# Reshaping a Minibinder Against a Four Helix Bundle Protein

The target is a four helix bundle protein from Chitinophagaceae.

Target sequence: MRDFKKLLVWQKGIDLFIYTDKLVRKLPVAERYETCSQLRRAALSIPSNIAEGSAYHSQAQYRIYLERSLGSAFETETVLIAIDKSYPDSYAHEIAYCTSLVLEIQKMLMAFLVKLK

Starting minibinder: MDDDESDSELVKRQQSLSEEDQDKVRKLFSNYMKAKNRVKSNPDEVERLQDRFTADVERVLDEAQ

The predicted pose of the binder on its target:
């Protein structure tokens, strides 16, 4: 069983969640309720799936959870793009930072998945 | 066997991809997950899809150089 807290990708996933939560708090509440909820869920799912997958000895099960985590990372990026298109220039710094983190996480998870096989 | 989750060579190769090639990799994963969902509990088909996905990602990385 792996210690997921030592995984850099998990640590970056926690950081991403913290910063997406900060971004959500700045969005207009009434207009972005569904988007805000989706962003928070997708971002939290990244480290949650890594942690859950780390409980398995089976590489096949671990892979399933890493795949779910990568899917959540792409969902997070997609919601960030939607926010940026809906509010051009309004949250540029917050979106750029969250985007940088999630893109790095995607590359780390992709590398992980390629090596598992 | 290196237990480093990141495999810094593969991460660096992806970091050097153009935005277009990064989109290709995203689409490969999305299509792989959709195809895997359609075959559901057929383990031979799941393994075939996994192998194809891995090979396709490596091809994008190789062609980007």
């Amino acid at each position: 069983m792996r210690d997921f807290k030592k995984l850099l990708v998990w640590q970056k996933g926690i950081d991403l969640f913290i910063y997406t939560d900060k971004l959500v708090r700045k969005l207009p509440v009434a207009e972005r309720y569904e988007t805000c909820s989706q962003l928070r869920r997708a971002a939290l799912s990244i480290p949650s799936n890594i942690a859950e997958g780390s409980a398995y000895h089976s590489q096949a099960q671990y892979r399933i959870y890493l795949e779910r985590s990568l899917g959540s990372a792409f969902e997070t990026e997609t919601v960030l793009i939607a926010i940026d298109k809906s509010y051009p220039d309004s949250y540029a710094h917050e979106i750029a930072y969250c985007t940088s983190l999630v893109l790095e996480i995607q590359k780390m998870l992709m590398a992980f998945l390629v090596k598992l096989k | 066997m290196d237990d480093d989750e990141s495999d810094s060579e593969l991460v660096k190769r992806q970091q050097s991809l153009s935005e277009e090639d990064q989109d290709k990799v995203r689409k490969l994963f999305s299509n792989y997950m959709k195809a895997k969902n359609r075959v559901k509990s057929n383990p031979d088909e799941v393994e075939r899809l996994q192998d194809r996905f891995t090979a396709d990602v490596e091809r994008v990385l190789d062609e980007a150089q």

Every structure and every verdict on binding here comes from computation, with no experiment behind it.

## The edges of the site, from target Glu67 to Val114

Y32F and Q50H in the binder: keep or toss? Toss; predicted binding worsens greatly. In the starting design, our baseline, Tyr32 on helix 2 hydrogen-bonds to target Glu67, and Gln50 on helix 3 rests against target Arg63. Phenylalanine lacks the hydroxyl for that bond, but the mutant cannot be placed reliably on the target, so neither mutation can be singled out.

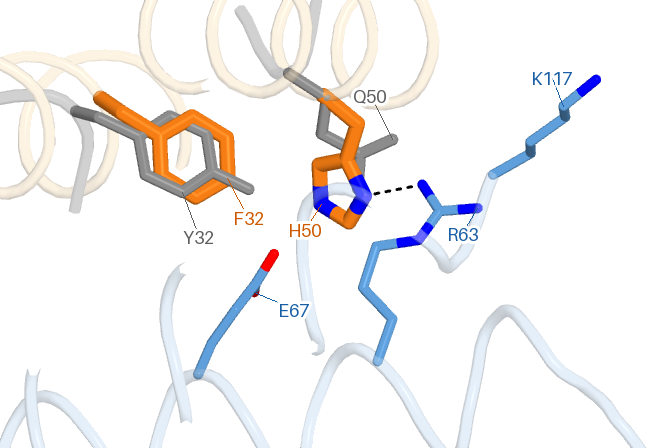
Q50H and Y32F beside target Arg63, Glu67 and Lys117, with old side chains gray, new ones orange and target residues blue. Here and below, any dashes link polar atoms that lie close in one sampled model; a bond that most other predictions lack is treated as absent in the text.

If Q22F and T54S were made, would binding suffer? No, it is predicted to hold about steady, and the baseline stays. On binder helix 2, Gln22 only grazes target Lys107, whereas Phe22 lies against both Gln106 and Lys107. On helix 3, Ser54 keeps threonine's contact with target Val114 and adds a hydrogen bond to its backbone. Extra contacts, then, need not add up to a better design.

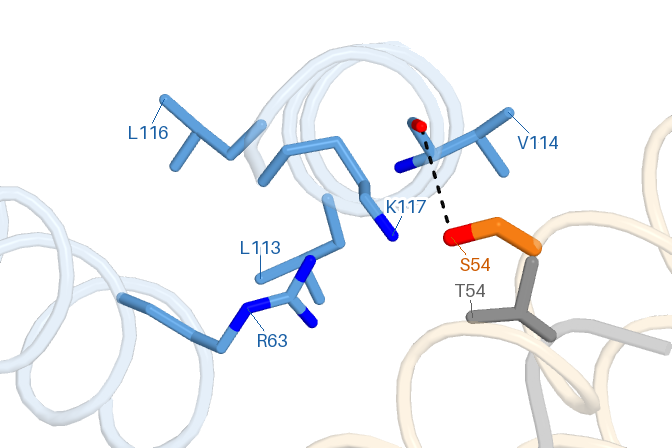
T54S near target Leu113, Val114 and Lys117.

Do M33K and D51R weaken binding? Yes, sharply, according to the prediction, which finds no dependable docking. In the baseline, binder Met33 leans on target Glu67, and binder Asp51 forms a salt bridge with target Lys117. A lysine might seem to suit Glu67, but Arg51 replaces an attractive charge pair with two positives, a plausible source of the loss.

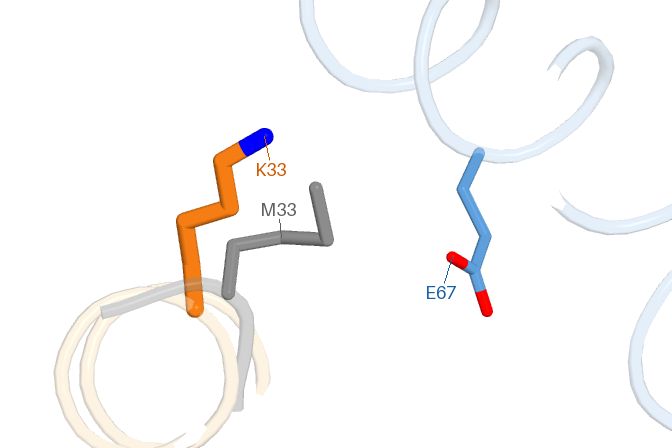
M33K beside target Glu67, with the mutant laid onto the baseline's pose.

## Helix 2 and the surface around target Phe74

Is binding impaired by E5I, F29W and Q50E? Yes, modelled binding is impaired, and the mutant's position is uncertain. Binder Phe29 normally sits among target Glu67, Leu70, Gly71 and Phe74, where tryptophan may be too bulky. The other mutations remove a charge beside target Leu8 and add one beside target Arg63, so the larger ring is only one suspect.

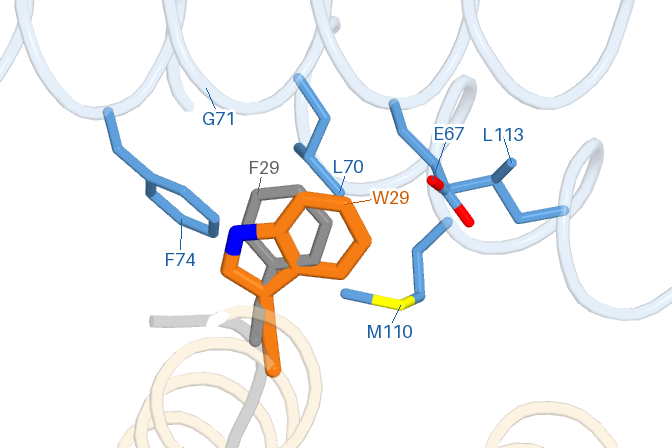
F29W among target Glu67, Leu70, Gly71 and Phe74.

F29L, K36I and E47R: keep or toss? Toss; computed binding is far worse, with no trustworthy arrangement of the pair. Leucine offers less surface than the binder's Phe29 ring. The mutations also remove the binder's half of the salt bridges from Lys36 to target Glu67 and from Glu47 to target Lys117, so both packing and charge pairing may suffer.

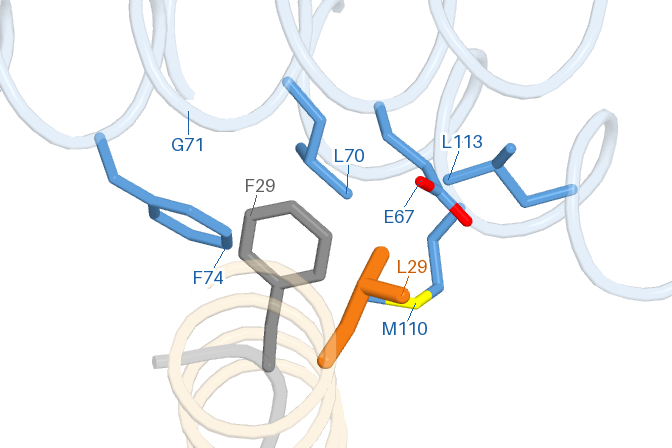
F29L overlaid on the baseline's pose, near target Leu70, Gly71 and Phe74.

If R26F, M33L and E47D were made, would binding suffer? Yes, it is expected to suffer badly. Binder Arg26 lies along target Phe74 and forms a salt bridge with target Glu77. Phenylalanine could supply packing but no charge. The other mutations look chemically mild, though without a credible model of the complex they cannot be cleared.

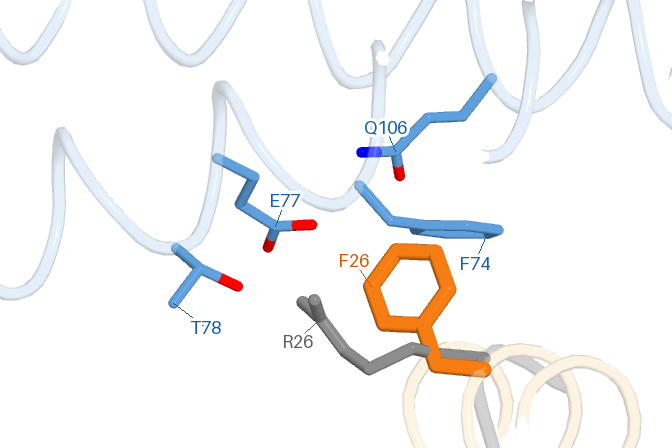
R26F superimposed on the baseline's pose, beside target Phe74 and Glu77.

Do E5I, D7T and Q50D weaken binding? Yes, the predicted drop is large, and the docking is unresolved. Helix 1 loses the charges of Glu5, beside target Leu8, and Asp7, which just brushes target Ala111 and Lys115. At binder position 50, an acid might seem a natural partner for target Arg63, yet both glutamate and aspartate have now appeared in losing mutants. Both come with E5I, which clouds the lesson.

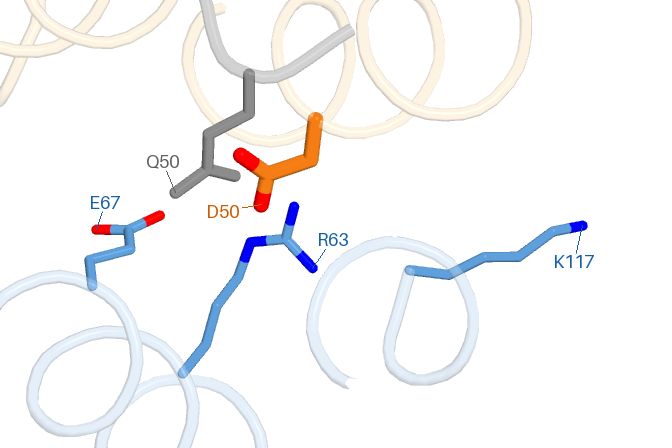
Q50D near target Arg63, Glu67 and Lys117.

Is binding impaired by L10A and R26M? Yes, severely, in a prediction that leaves the binder's placement in doubt. Binder Leu10 covers target Ala111 and Val114, a nonpolar patch that alanine is probably too short to fill. Methionine at binder position 26 retains much of arginine's reach but cannot form its salt bridge with target Glu77.

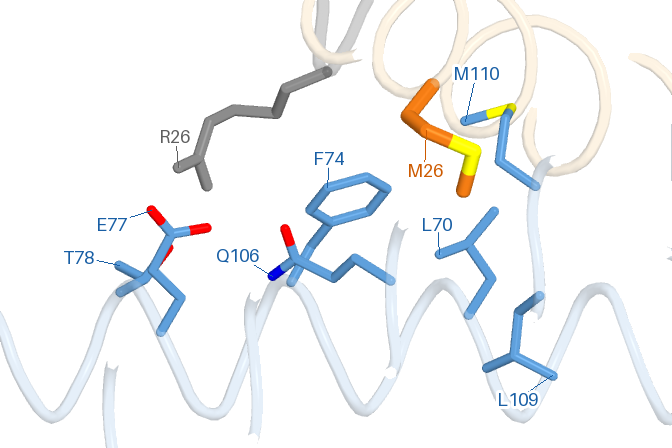
R26M laid onto the baseline's pose, near target Phe74, Glu77 and Gln106.

R26I with M33H: keep or toss? Toss; modelled binding falls steeply, and no convincing fit emerges. Isoleucine has neither the length nor the charge of binder Arg26, while histidine puts a polar ring where flexible Met33 meets target Glu67. Each nonpolar replacement for Arg26 has accompanied a large loss, suggesting that its charge matters, although none is tested alone.

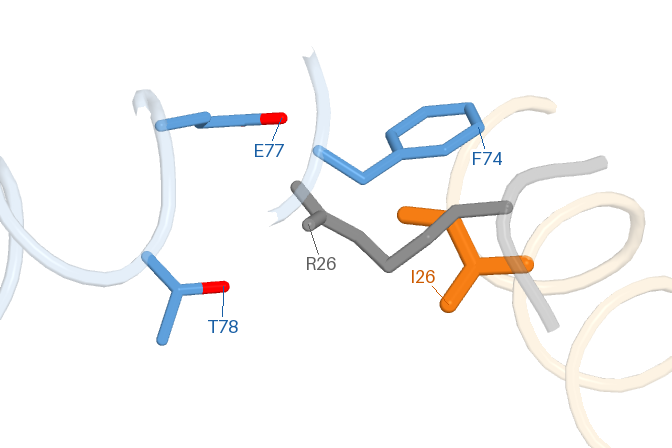
R26I overlaid on the baseline's pose, beside target Phe74, Glu77 and Thr78.

## Helices 1 and 3 along the target's C-terminal helix

If Q15M and Q50F were made, would binding suffer? No, predicted binding would improve greatly, and this mutant becomes the baseline. Binder Met15 rests on target Lys107, as glutamine does. Binder Phe50 keeps the contact with target Arg63 and extends to Leu113 and Lys117, while binder Glu47 gains a salt bridge to Arg63. The ring probably suits the leucine and the hydrocarbon stems of those basic residues, though Met15 may share the credit.

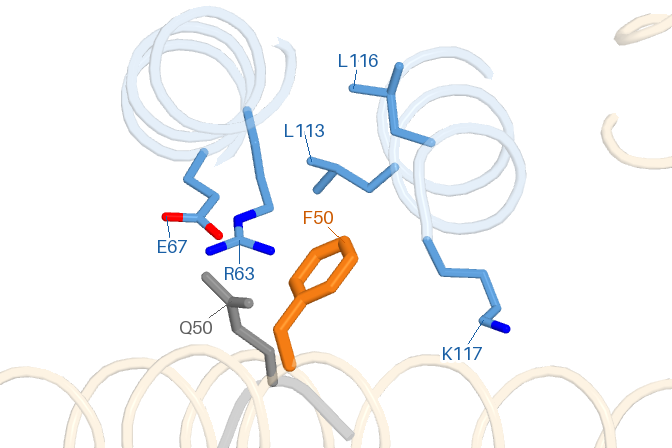
Q50F among target Arg63, Leu113, Leu116 and Lys117.

Do L10W and Y32H weaken binding? Yes, computed binding is much weaker, and the new contacts cannot be read with confidence. Tryptophan may crowd the spot where binder Leu10 meets target Ala111. Histidine can form hydrogen bonds, but it is shorter than binder Tyr32 and may fail to reach target Glu67.

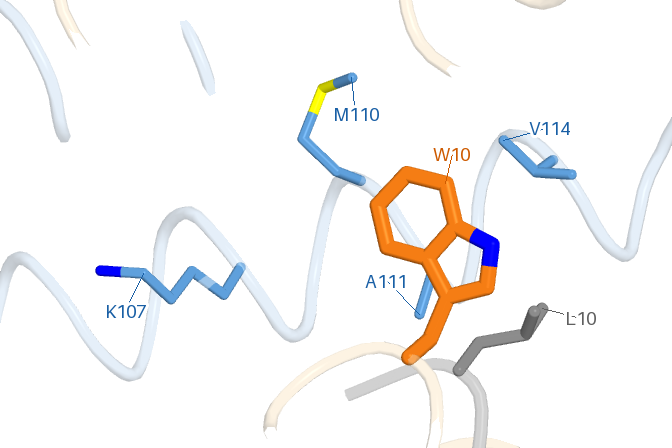
L10W near target Met110, Ala111 and Val114.

Is binding impaired by E47A, E58K and V60I, all on helix 3? Not at all; it is predicted to be enhanced, and all three join the baseline. Binder Ala47 gives up the salt bridge to target Arg63, Lys58 touches target Val114 as glutamate does, and position 60 has no consistent target contact before or after. The backbone of binder Glu5 gains a hydrogen bond to target Lys115, but the contacts do not clearly explain the improvement.

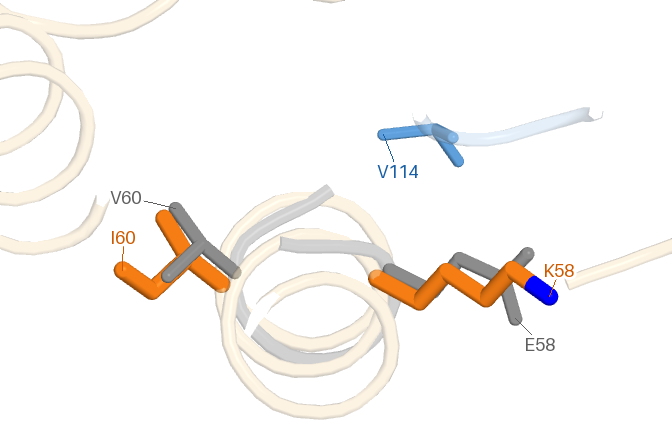
E58K and V60I, shown with target Val114.

M15L, R26E and K36A: keep or toss? Toss; expected binding worsens drastically, and the binder has no well-defined seat. Glu26 would confront target Glu77 with a like charge, and Ala36 cannot form lysine's salt bridge to target Glu67. These seem likelier causes than the swap to leucine beside target Lys107, though the effects are not separated.

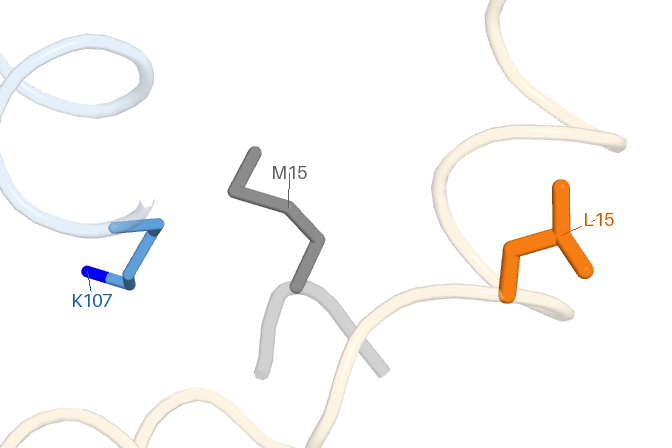
M15L superimposed on the baseline's pose, beside target Lys107.

If S30L and T54S were made, would binding suffer? Yes, it is predicted to suffer. Binder Ser30 has no regular target partner, and leucine there merely skims target Phe74. Binder Ser54 again hydrogen-bonds to the backbone of target Val114, but this time loses its packing against that residue. Threonine's methyl group may help, although the earlier mutant carrying T54S holds level, so context or Leu30 could be responsible.

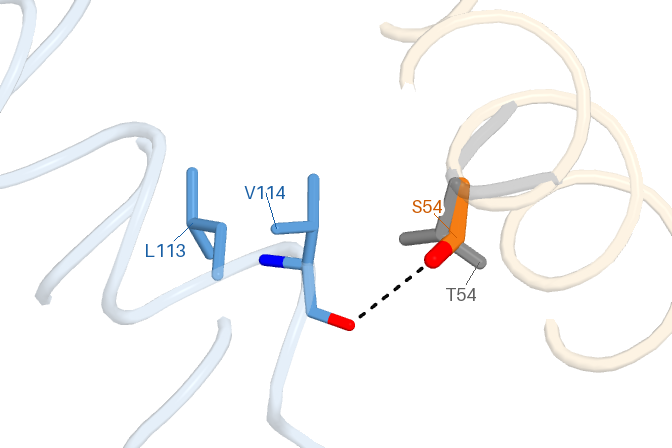
T54S beside target Leu113 and Val114.

## Around target Met110 and across to Glu67

Do Q14M and Q22F weaken binding? No, they strengthen it in the model, and both enter the baseline. Binder Met14 gives up glutamine's hydrogen bond to the backbone of target Lys107, keeps its packing against Lys107 and Met110, and adds Ala111. Binder Phe22 spreads over target Gln106, Lys107 and Met110. Better nonpolar cover around Met110 is a reasonable explanation. Since Q22F brings no net gain alongside T54S, either Met14 supplies the benefit or the ring's value depends on the rest of the binder.

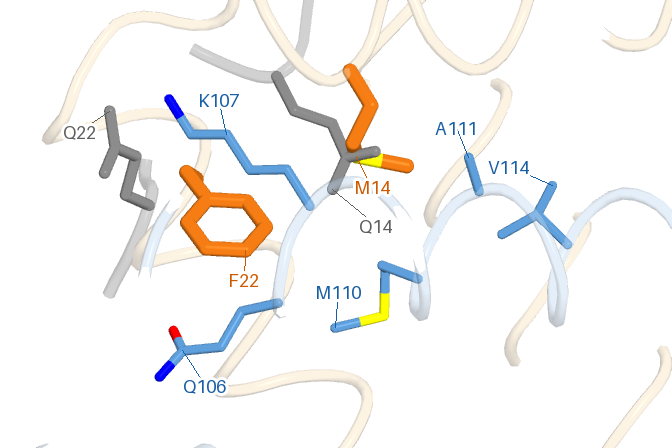
Q14M and Q22F around target Gln106, Lys107, Met110 and Ala111.

Is binding impaired by Y32F and K58R? No, predicted binding is roughly preserved, and the baseline is unchanged. Binder Phe32 loses tyrosine's hydrogen bonds to target Arg63 and Glu67 but still lies against Glu67. Binder Arg58, like lysine, touches target Val114. The hydroxyl therefore looks dispensable here, which suggests that the earlier loss with Y32F owes something to Q50H or to that different baseline.

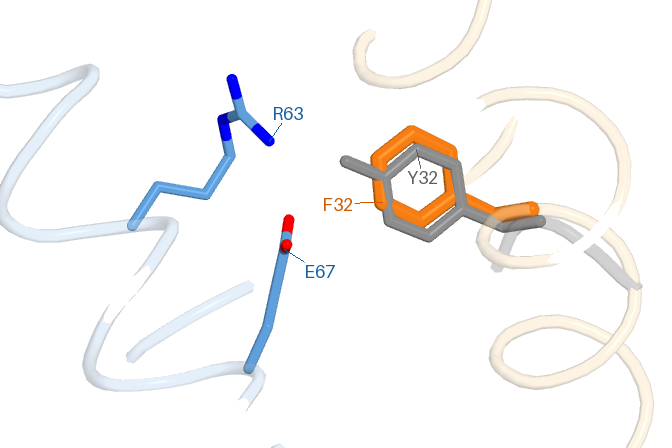
Y32F beside target Arg63 and Glu67.

F22L with K36L: keep or toss? Toss; computed binding worsens by a wide margin. Binder Leu22 retains target Lys107 but lacks the ring's contacts with Gln106 and Met110. Binder Leu36 scarcely reaches target Arg63 or Glu67, so relief from the like charge of Arg63 costs the salt bridge to Glu67. Binder Phe29 and Phe53 also lose touch with target Met110, although Arg26 gains it, hinting at a wider shift in packing.

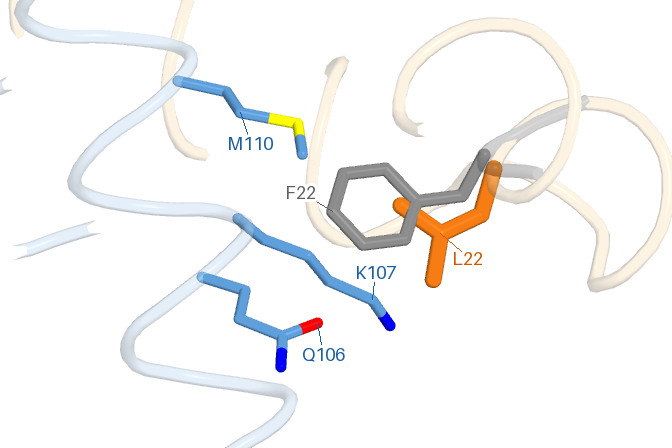
F22L near target Gln106, Lys107 and Met110.

If V25T, F29A and Y32R were made, would binding suffer? Yes, modelled binding would suffer heavily. Binder Thr25 keeps valine's contact with target Met110. Binder Ala29 also holds on to Met110 but loses target Glu67, Leu70, Phe74 and Leu113, probably leaving a hollow in the interface. Binder Arg32 forms a salt bridge with target Glu67 while sitting close to the positive Arg63. The missing ring is the leading suspect, though it is not isolated.

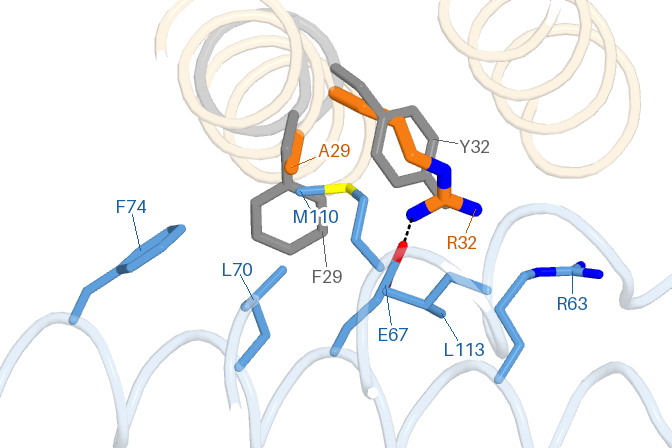
F29A and Y32R among target Arg63, Glu67, Leu70, Phe74 and Met110.

## The interface as a whole

Which design comes out ahead? It is the baseline carrying Q14M, Q15M, Q22F, E47A, Q50F, E58K and V60I. Its interface is modelled with confidence, and it is predicted to bind far better than the starting design.

Final sequence: MDDDESDSELVKRMMSLSEEDFDKVRKLFSNYMKAKNRVKSNPDEVARLFDRFTADVKRILDEAQ

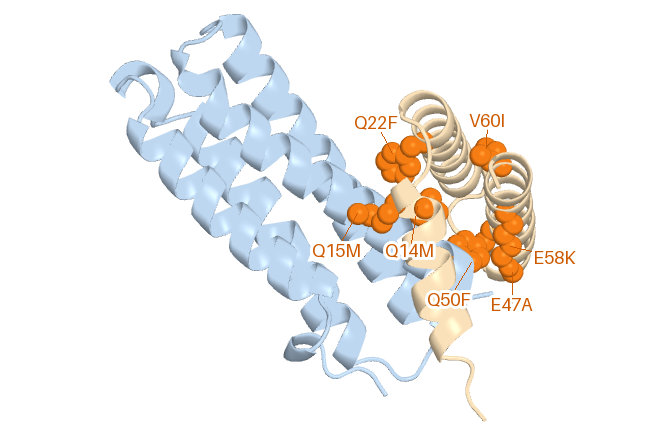
The whole final complex, with the target pale blue, the binder pale orange and side chains that differ from the start as orange spheres.

So what does this target want from a binder? The predictions favor broad nonpolar cover. That means phenylalanine at binder position 29, spanning target Leu70, Phe74, Met110 and Leu113, another at 50 against target Arg63, Leu113 and Leu116, and another at 22 over target Gln106, Lys107 and Met110. Methionines at binder positions 14 and 15 suit the surface around target Lys107, while binder Leu10 and Thr54 cover target Val114.

They also favor positive partners for the target's acids: binder Arg26 for Glu77 and binder Lys36 for Glu67. Binder position 32 accepts tyrosine or, in the improved design, phenylalanine, and the salt bridge from position 47 appears expendable.

The predictions argue against shrinking or enlarging binder Phe29 or Leu10, removing the positive charge at 26 or 36, replacing Met33, or choosing an acid or histidine at 50. Because every mutant changes several residues at once, each of these preferences is an inference from combinations.